# Designing a Minibinder for an NFACT RNA-Binding Domain

How does a small helical protein grip a surface where greasy side chains lie among positive charges and exposed backbone groups? It has to cover the nonpolar patches while replacing the hydrogen bonds that polar groups make with water. Here a 71-residue minibinder meets that problem on an NFACT RNA-binding domain-containing protein from a viral metagenome. All structures and binding changes below are computed predictions, not measurements.

Target sequence: MKKIPRYIESLKSDVIFEVGENAEENFQIIDHSVFTPDDLWFHVQGFSSCHVIAKIHGMELTKKQIHQVVTQGCMLAKQYSRYSYMVNLVVIYTKIKNIKKTDIVGRVYSKEVKSRIL

Starting binder: MSYAEALVLLAENGGRLTAEQQEAAFEVVAEYYRREPDPAERREILANLREMRRHARKGRGNPDAWRYVPS

In silico complex, binder last:
Amino acid sequence: MKKIPRYIESLKSDVIFEVGENAEENFQIIDHSVFTPDDLWFHVQGFSSCHVIAKIHGMELTKKQIHQVVTQGCMLAKQYSRYSYMVNLVVIYTKIKNIKKTDIVGRVYSKEVKSRIL
Amino acid sequence: MSYAEALVLLAENGGRLTAEQQEAAFEVVAEYYRREPDPAERREILANLREMRRHARKGRGNPDAWRYVPS
């Protein structure tokens, strides 16, 4: 897995993103958020791809700061996917508490998602 | 509607869509995916879409339904 800092201008600080590079790592970064349910989870919609988690639990972020975090998480989800070349790629995101692991490693269910078109 | 708009509609509305709305959106995405020139990639993305569609049908009418995410 990768741990990637991204500078958030409106926060004047870095936010750490974890990126799973295979099905096993995708579950590992979810496990890292077991006690941080307000971390944000990102995934390219409609495709098998990496998971990305923004480690923001406990941070009191403004709407502008959340918007900038979401922008960075979506850009990372696209960048580390096989689909970084696509125009109008849809990325979904939600809080980790809205993610449920399945019996198949790397496979999850989601709810309460929001999206961005990149 | 575009394929991206259809995916957004499916993702954000879940089981709140009518059967007609849901199936129309899936058909827009399917038409777009059928244009993928690489046959192995096309097979994979259409298979993922079929699983998404199957789970969406099971959750229809339930706003709390969980949605399938391709692995």

Each round mutates the parent sequence, meaning the best binder so far, and is judged against it.

## The three helices and the tail

Problem 1: How does A4L fare against the parent sequence?

Solution: It is predicted to fare worse. In the binder's first helix, Ala4 rests against target Ile117. Leucine also reaches target Asn88, but contacts elsewhere with target Met86 and Gly46 disappear, so its bulk may shift the binder.

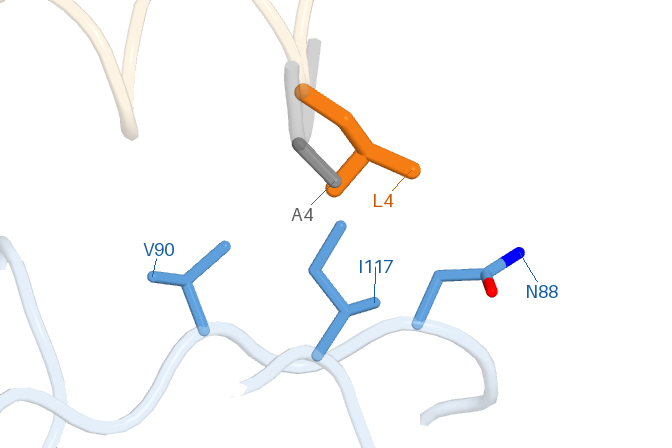
A4L beside target Asn88, Val90 and Ile117, with the old side chain gray, the new one orange and target residues blue. The close-ups each come from a single predicted structure, whose polar contacts are dashed; the text counts only contacts that most of the models share.

Problem 2: With E44Q and V69F, would the complex be more or less stable?

Solution: Far less stable, by prediction, with no reliable bound arrangement. In the parent sequence, Glu44 pairs with target Arg82, while Val69 in the tail nestles against target Trp41, His43 and Val108. Lost charge, crowding by the ring, or both could be responsible.

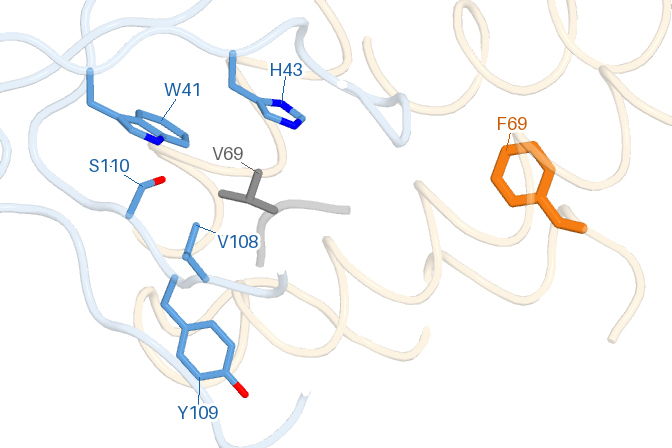
V69F overlaid on the earlier pose, near target Trp41, His43 and Val108.

Problem 3: What happens to binding with Y33I, E44R, N48D and M52Q?

Solution: Predicted binding goes down. Binder position 33 lets go of target Phe47, and Arg44 turns a salt bridge with target Arg82 into a meeting of like charges. These costs may outweigh the new hydrogen bond from Gln52 to the target's Gly46 backbone.

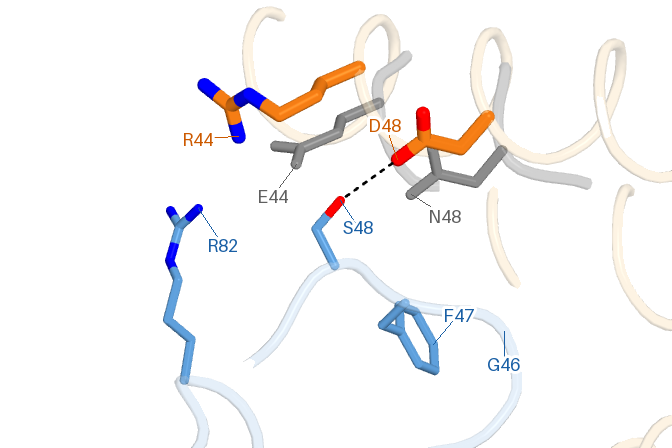
E44R and N48D near target Ser48 and Arg82.

Problem 4: Would swapping in Y33F be an upgrade?

Solution: Yes, a predicted upgrade, and it is carried forward. This second-helix ring keeps target Phe47 and gains target Met86, which binder Tyr32 releases. Shedding the hydroxyl plausibly suits these nonpolar neighbors.

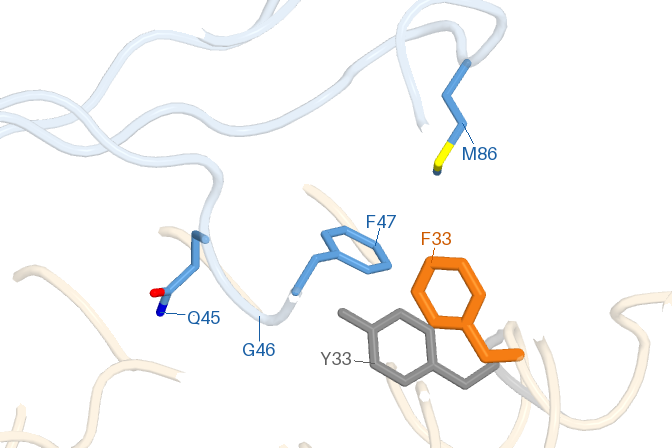
Y33F beside target Phe47 and Met86.

## The target's strands and adjoining loops

Problem 5: How does the variant with L7Q and V69H fare?

Solution: About equally in the model, so the parent sequence stays. Binder Gln7 covers target Gln45 and Val90 as leucine does. His69 keeps the backbone pairing with target Val108 and trades contact with target His43 and Tyr109 for a hydrogen bond to Ser110, perhaps an even exchange.

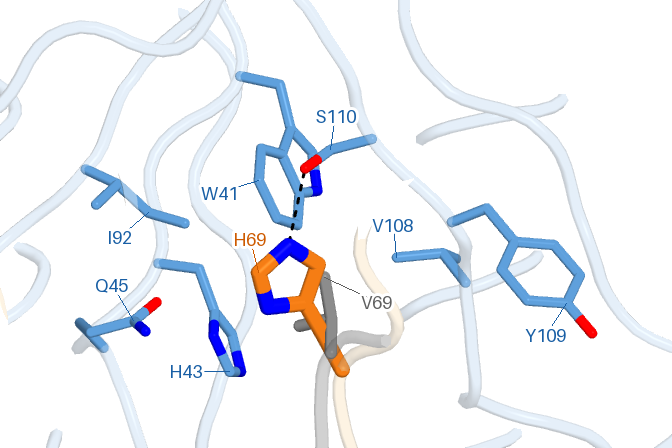
V69H among target Trp41, His43, Val108 and Ser110.

Problem 6: Would Y3F, A4T, L7S and V8F make the complex more or less stable?

Solution: Much less stable, the model predicts. Binder Tyr3 hydrogen-bonds to the target backbone at Val87 and Asn88, which Phe3 does not, and position 8 loses target Val90. With four first-helix mutations together, none can be singled out.

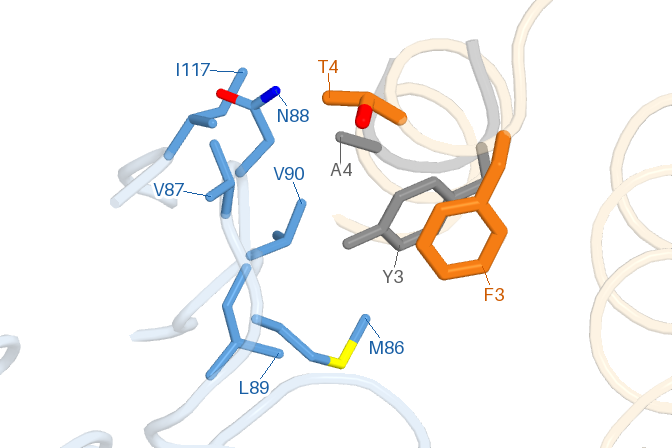
A4T and Y3F near target Val87, Asn88 and Ile117.

Problem 7: What happens to binding with H55Q and P70N?

Solution: It is expected to fall sharply. Binder Gln55 still touches target Tyr109, while Asn70 leaves target Gly46 for Ser48 and bonds through its backbone to target His43. The contacts do not clearly explain the drop, though losing proline's rigidity may loosen the tail.

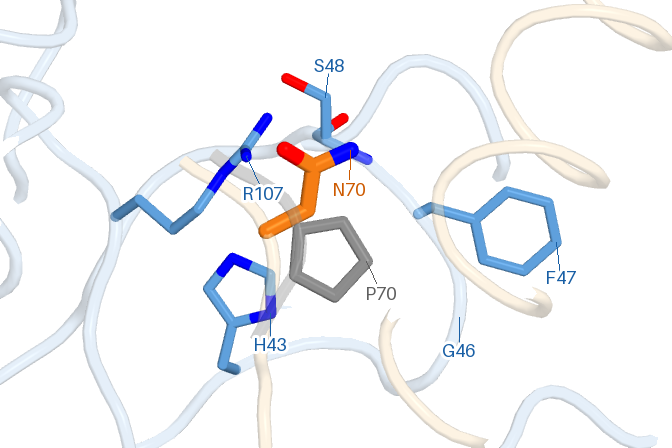
P70N near target His43, Gly46, Phe47 and Ser48.

Problem 8: Suppose L7Y, V8L, P70I and S71Q go in. Is that an upgrade?

Solution: No, a large predicted downgrade. Binder Gln71 adds hydrogen bonds to target Ser48 and Ser49, but Leu8 loses target Val90 and the tail loses its proline. Extra contacts at the tip apparently cannot offset the other changes.

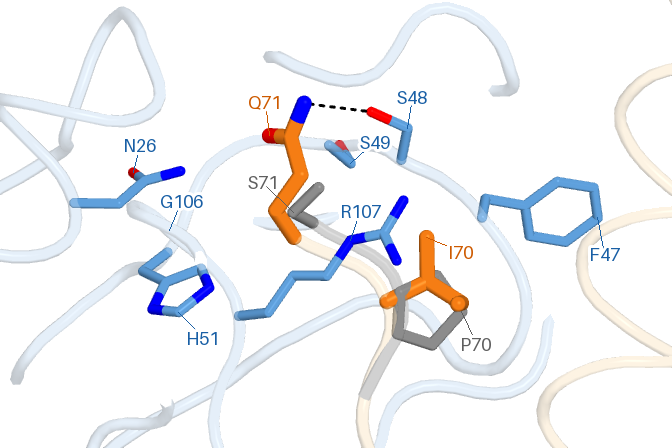
S71Q and P70I near target Ser48, Ser49 and Arg107.

Problem 9: How do A4Q and N48D fare together?

Solution: Far worse, by prediction. Binder Asp48 still hydrogen-bonds to target Ser48, but Gln4 moves from target Ile117 to Val90, and neighboring binder Tyr3 loses its bonds to the target backbone. As with leucine, position 4 may lack room for a long side chain.

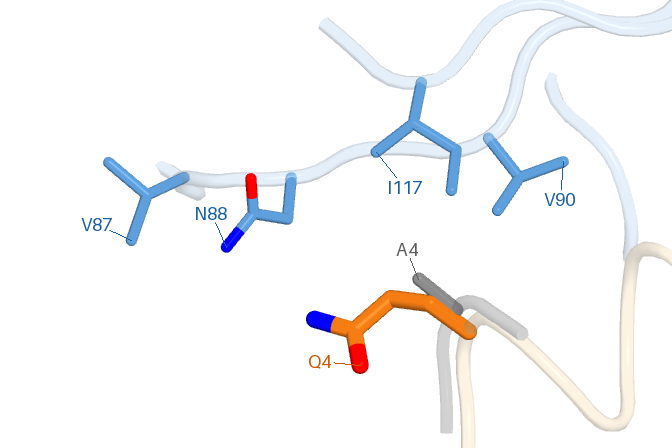
A4Q beside target Asn88, Val90 and Ile117.

## Around target Phe47, Arg82 and Met86

Problem 10: Would the complex be more or less stable with F33R and E41N?

Solution: Less stable in the model. Binder Arg33 keeps target Phe47 but loses Met86, and Asn41 offers target Arg82 a hydrogen bond in place of a salt bridge. Both nonpolar cover and charge pairing probably suffer.

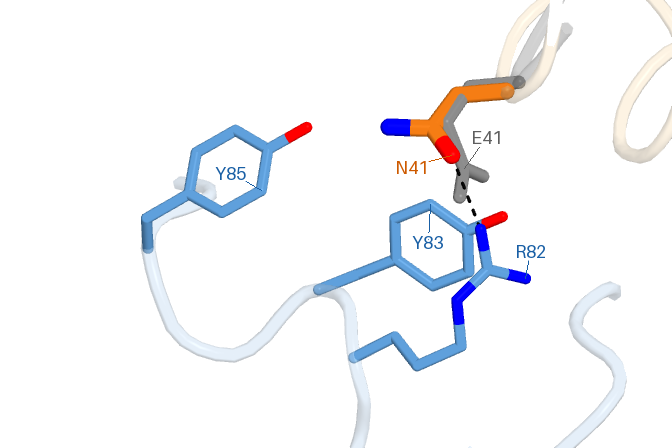
E41N near target Arg82, Tyr83 and Tyr85.

Problem 11: What do F33Q and Y68F do to binding?

Solution: Predicted binding drops steeply, and the binder cannot be placed with confidence. In the parent sequence, Phe33 covers target Phe47 and Met86, while Tyr68 lies against target Arg107 and Tyr109. Losing the former's ring or the latter's hydroxyl could matter.

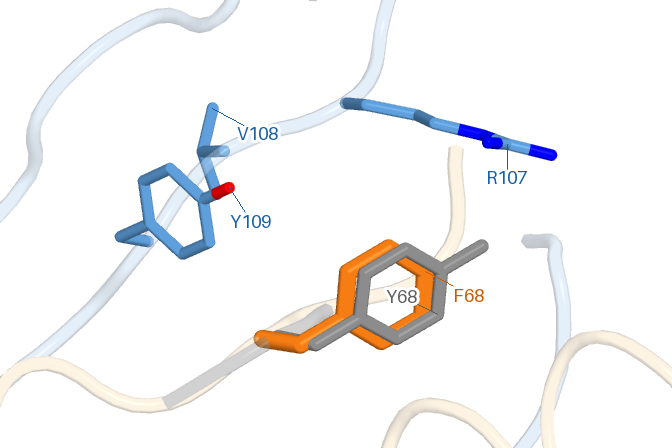
Y68F beside target Arg107, Val108 and Tyr109.

Problem 12: Is Y3F alone an upgrade?

Solution: No, a large predicted downgrade. The ring stays on target Met86, but the hydrogen bonds to the target backbone at Val87 and Asn88 vanish. In this parent sequence, the hydroxyl seems to anchor the first helix.

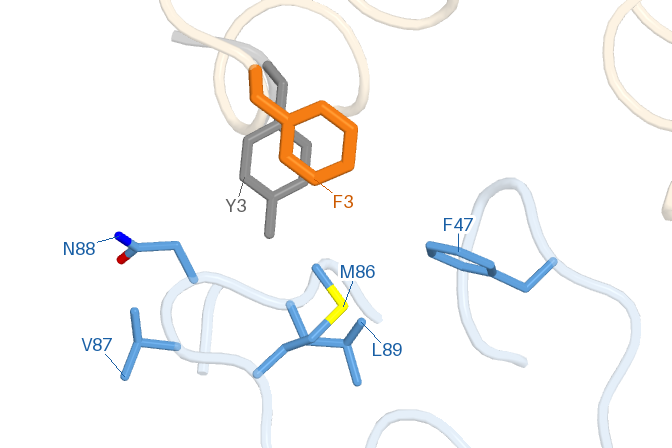
Y3F near target Met86, Val87 and Asn88.

Problem 13: How does Y3F fare alongside E36I, N48D and K58R?

Solution: It is predicted to fare better, and all four mutations enter the parent sequence. Binder Phe3 gives up target Met86 and the backbone bonds to settle against target Phe47. Asp48 loses its bond to target Ser48, and neither Ile36 nor Arg58 touches the target steadily. The companion mutations may let the ring relocate, but the contacts do not show how.

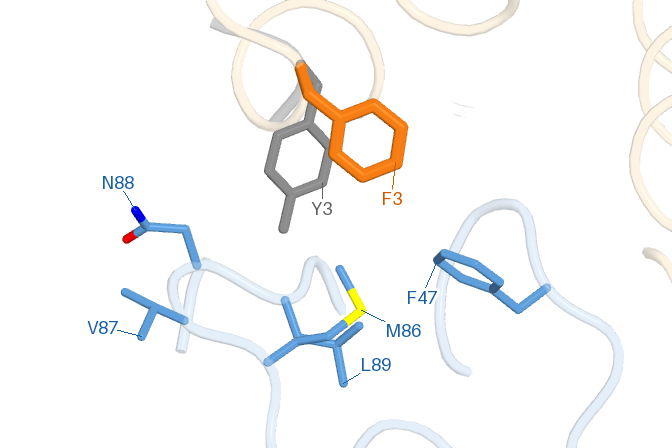
Y3F with target Phe47, Met86 and Asn88.

## The target's Gln45 to Ser49 loop and its surroundings

Problem 14: With A4G, A11K, P70F and S71G, is the complex more or less stable?

Solution: Far less stable, by prediction, and no dependable pose emerges. In the parent sequence, Ala4 meets target Ile117, Ala11 grazes target Gln45, Ile92 and Val113, and Pro70 and Ser71 hold the target loop. Flexible glycines and bulkier replacements could each disturb that fit.

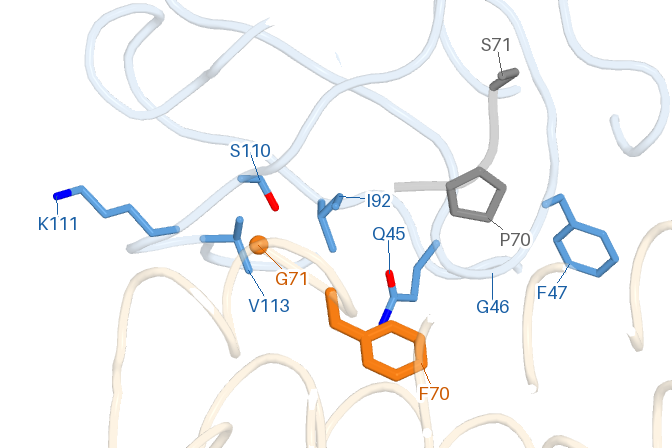
P70F and S71G overlaid on the earlier pose, with target Gln45, Gly46 and Phe47.

Problem 15: What happens to binding with F33Y, E44R, I45L and H55Q?

Solution: It is expected to go down. Binder Leu45 and Gln55 keep their partners, but Tyr33 trades packing against target Phe47 for a hydrogen bond to the Gly46 backbone. That trade and repulsion between binder Arg44 and target Arg82 are plausible causes.

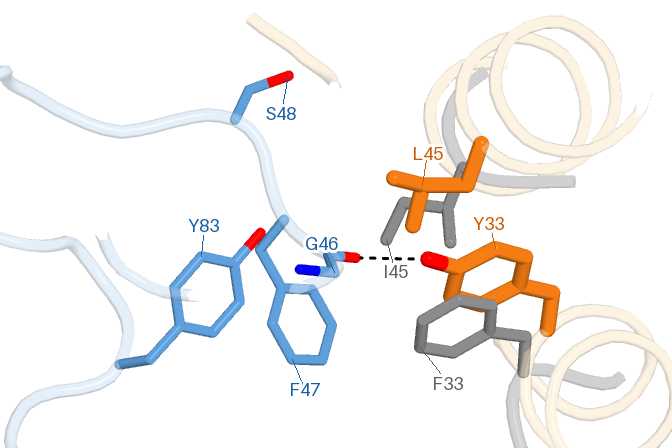
I45L and F33Y near target Gly46 and Phe47.

Problem 16: Would F3W be an upgrade?

Solution: No, a large downgrade in the model. The bigger ring leaves target Phe47 for Asn88 and Leu89, suggesting that tryptophan does not fit where phenylalanine sits.

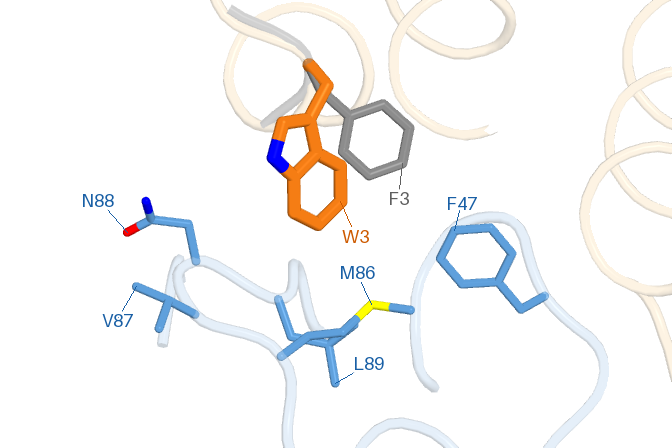
F3W with target Phe47, Asn88 and Leu89.

Problem 17: How do I36E and I45L fare against the parent sequence?

Solution: They are predicted to fare better, and both are kept. Binder Leu45 touches target Phe47 as isoleucine does, and the restored Glu36 has no stable target partner, so the contacts leave the gain unexplained. Glutamate may suit an exposed loop, and leucine generally favors a helix.

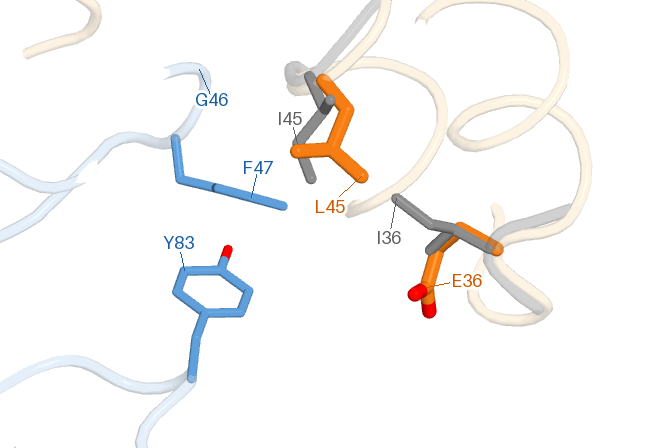
I45L and I36E with target Gly46, Phe47 and Tyr83.

## The whole interface

The best design comes from round 17 and differs from the start by Y3F, Y33F, I45L, N48D and K58R. It is predicted to fare far better than the starting binder, with a confidently modelled interface.

Final binder: MSFAEALVLLAENGGRLTAEQQEAAFEVVAEYFRREPDPAERRELLADLREMRRHARRGRGNPDAWRYVPS

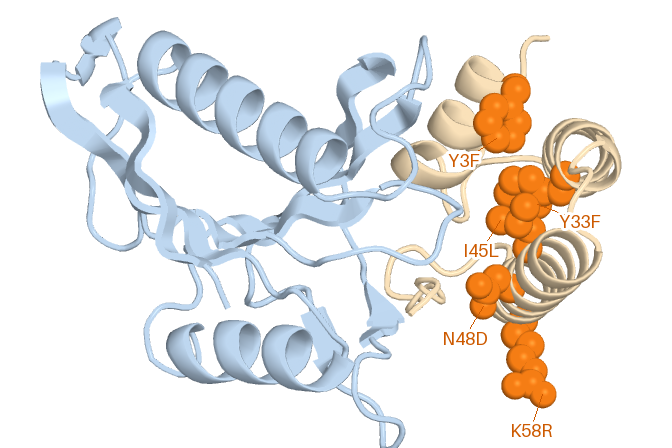
The final complex, with the target pale blue, the binder pale orange and side chains that differ from the start as orange spheres.

The predictions favor nonpolar cover for target Phe47, supplied by binder Phe3, Phe33 and Leu45. Only Phe33 shows a benefit on its own, and Phe3 is favored only with its companion mutations. On the first helix, small Ala4 and compact Val8 appear to suit the target's Val90 and Ile117 patch, while Glu12 hydrogen-bonds to target Ser115. On the third, acidic Glu41 pairs with target Arg82.

In the favored tail, Trp66 spreads across the target's strands, Arg67 and Val69 pair backbones with target Ser110 and Val108, and Pro70 lies against the target loop. Glutamine at binder position 7 and histidine at 69 are tolerated together. The predictions argue against long side chains at 4 and tryptophan at 3. Less directly, combined mutations warn against arginine at 44, phenylalanine at 69, and giving up either Phe33 or Pro70.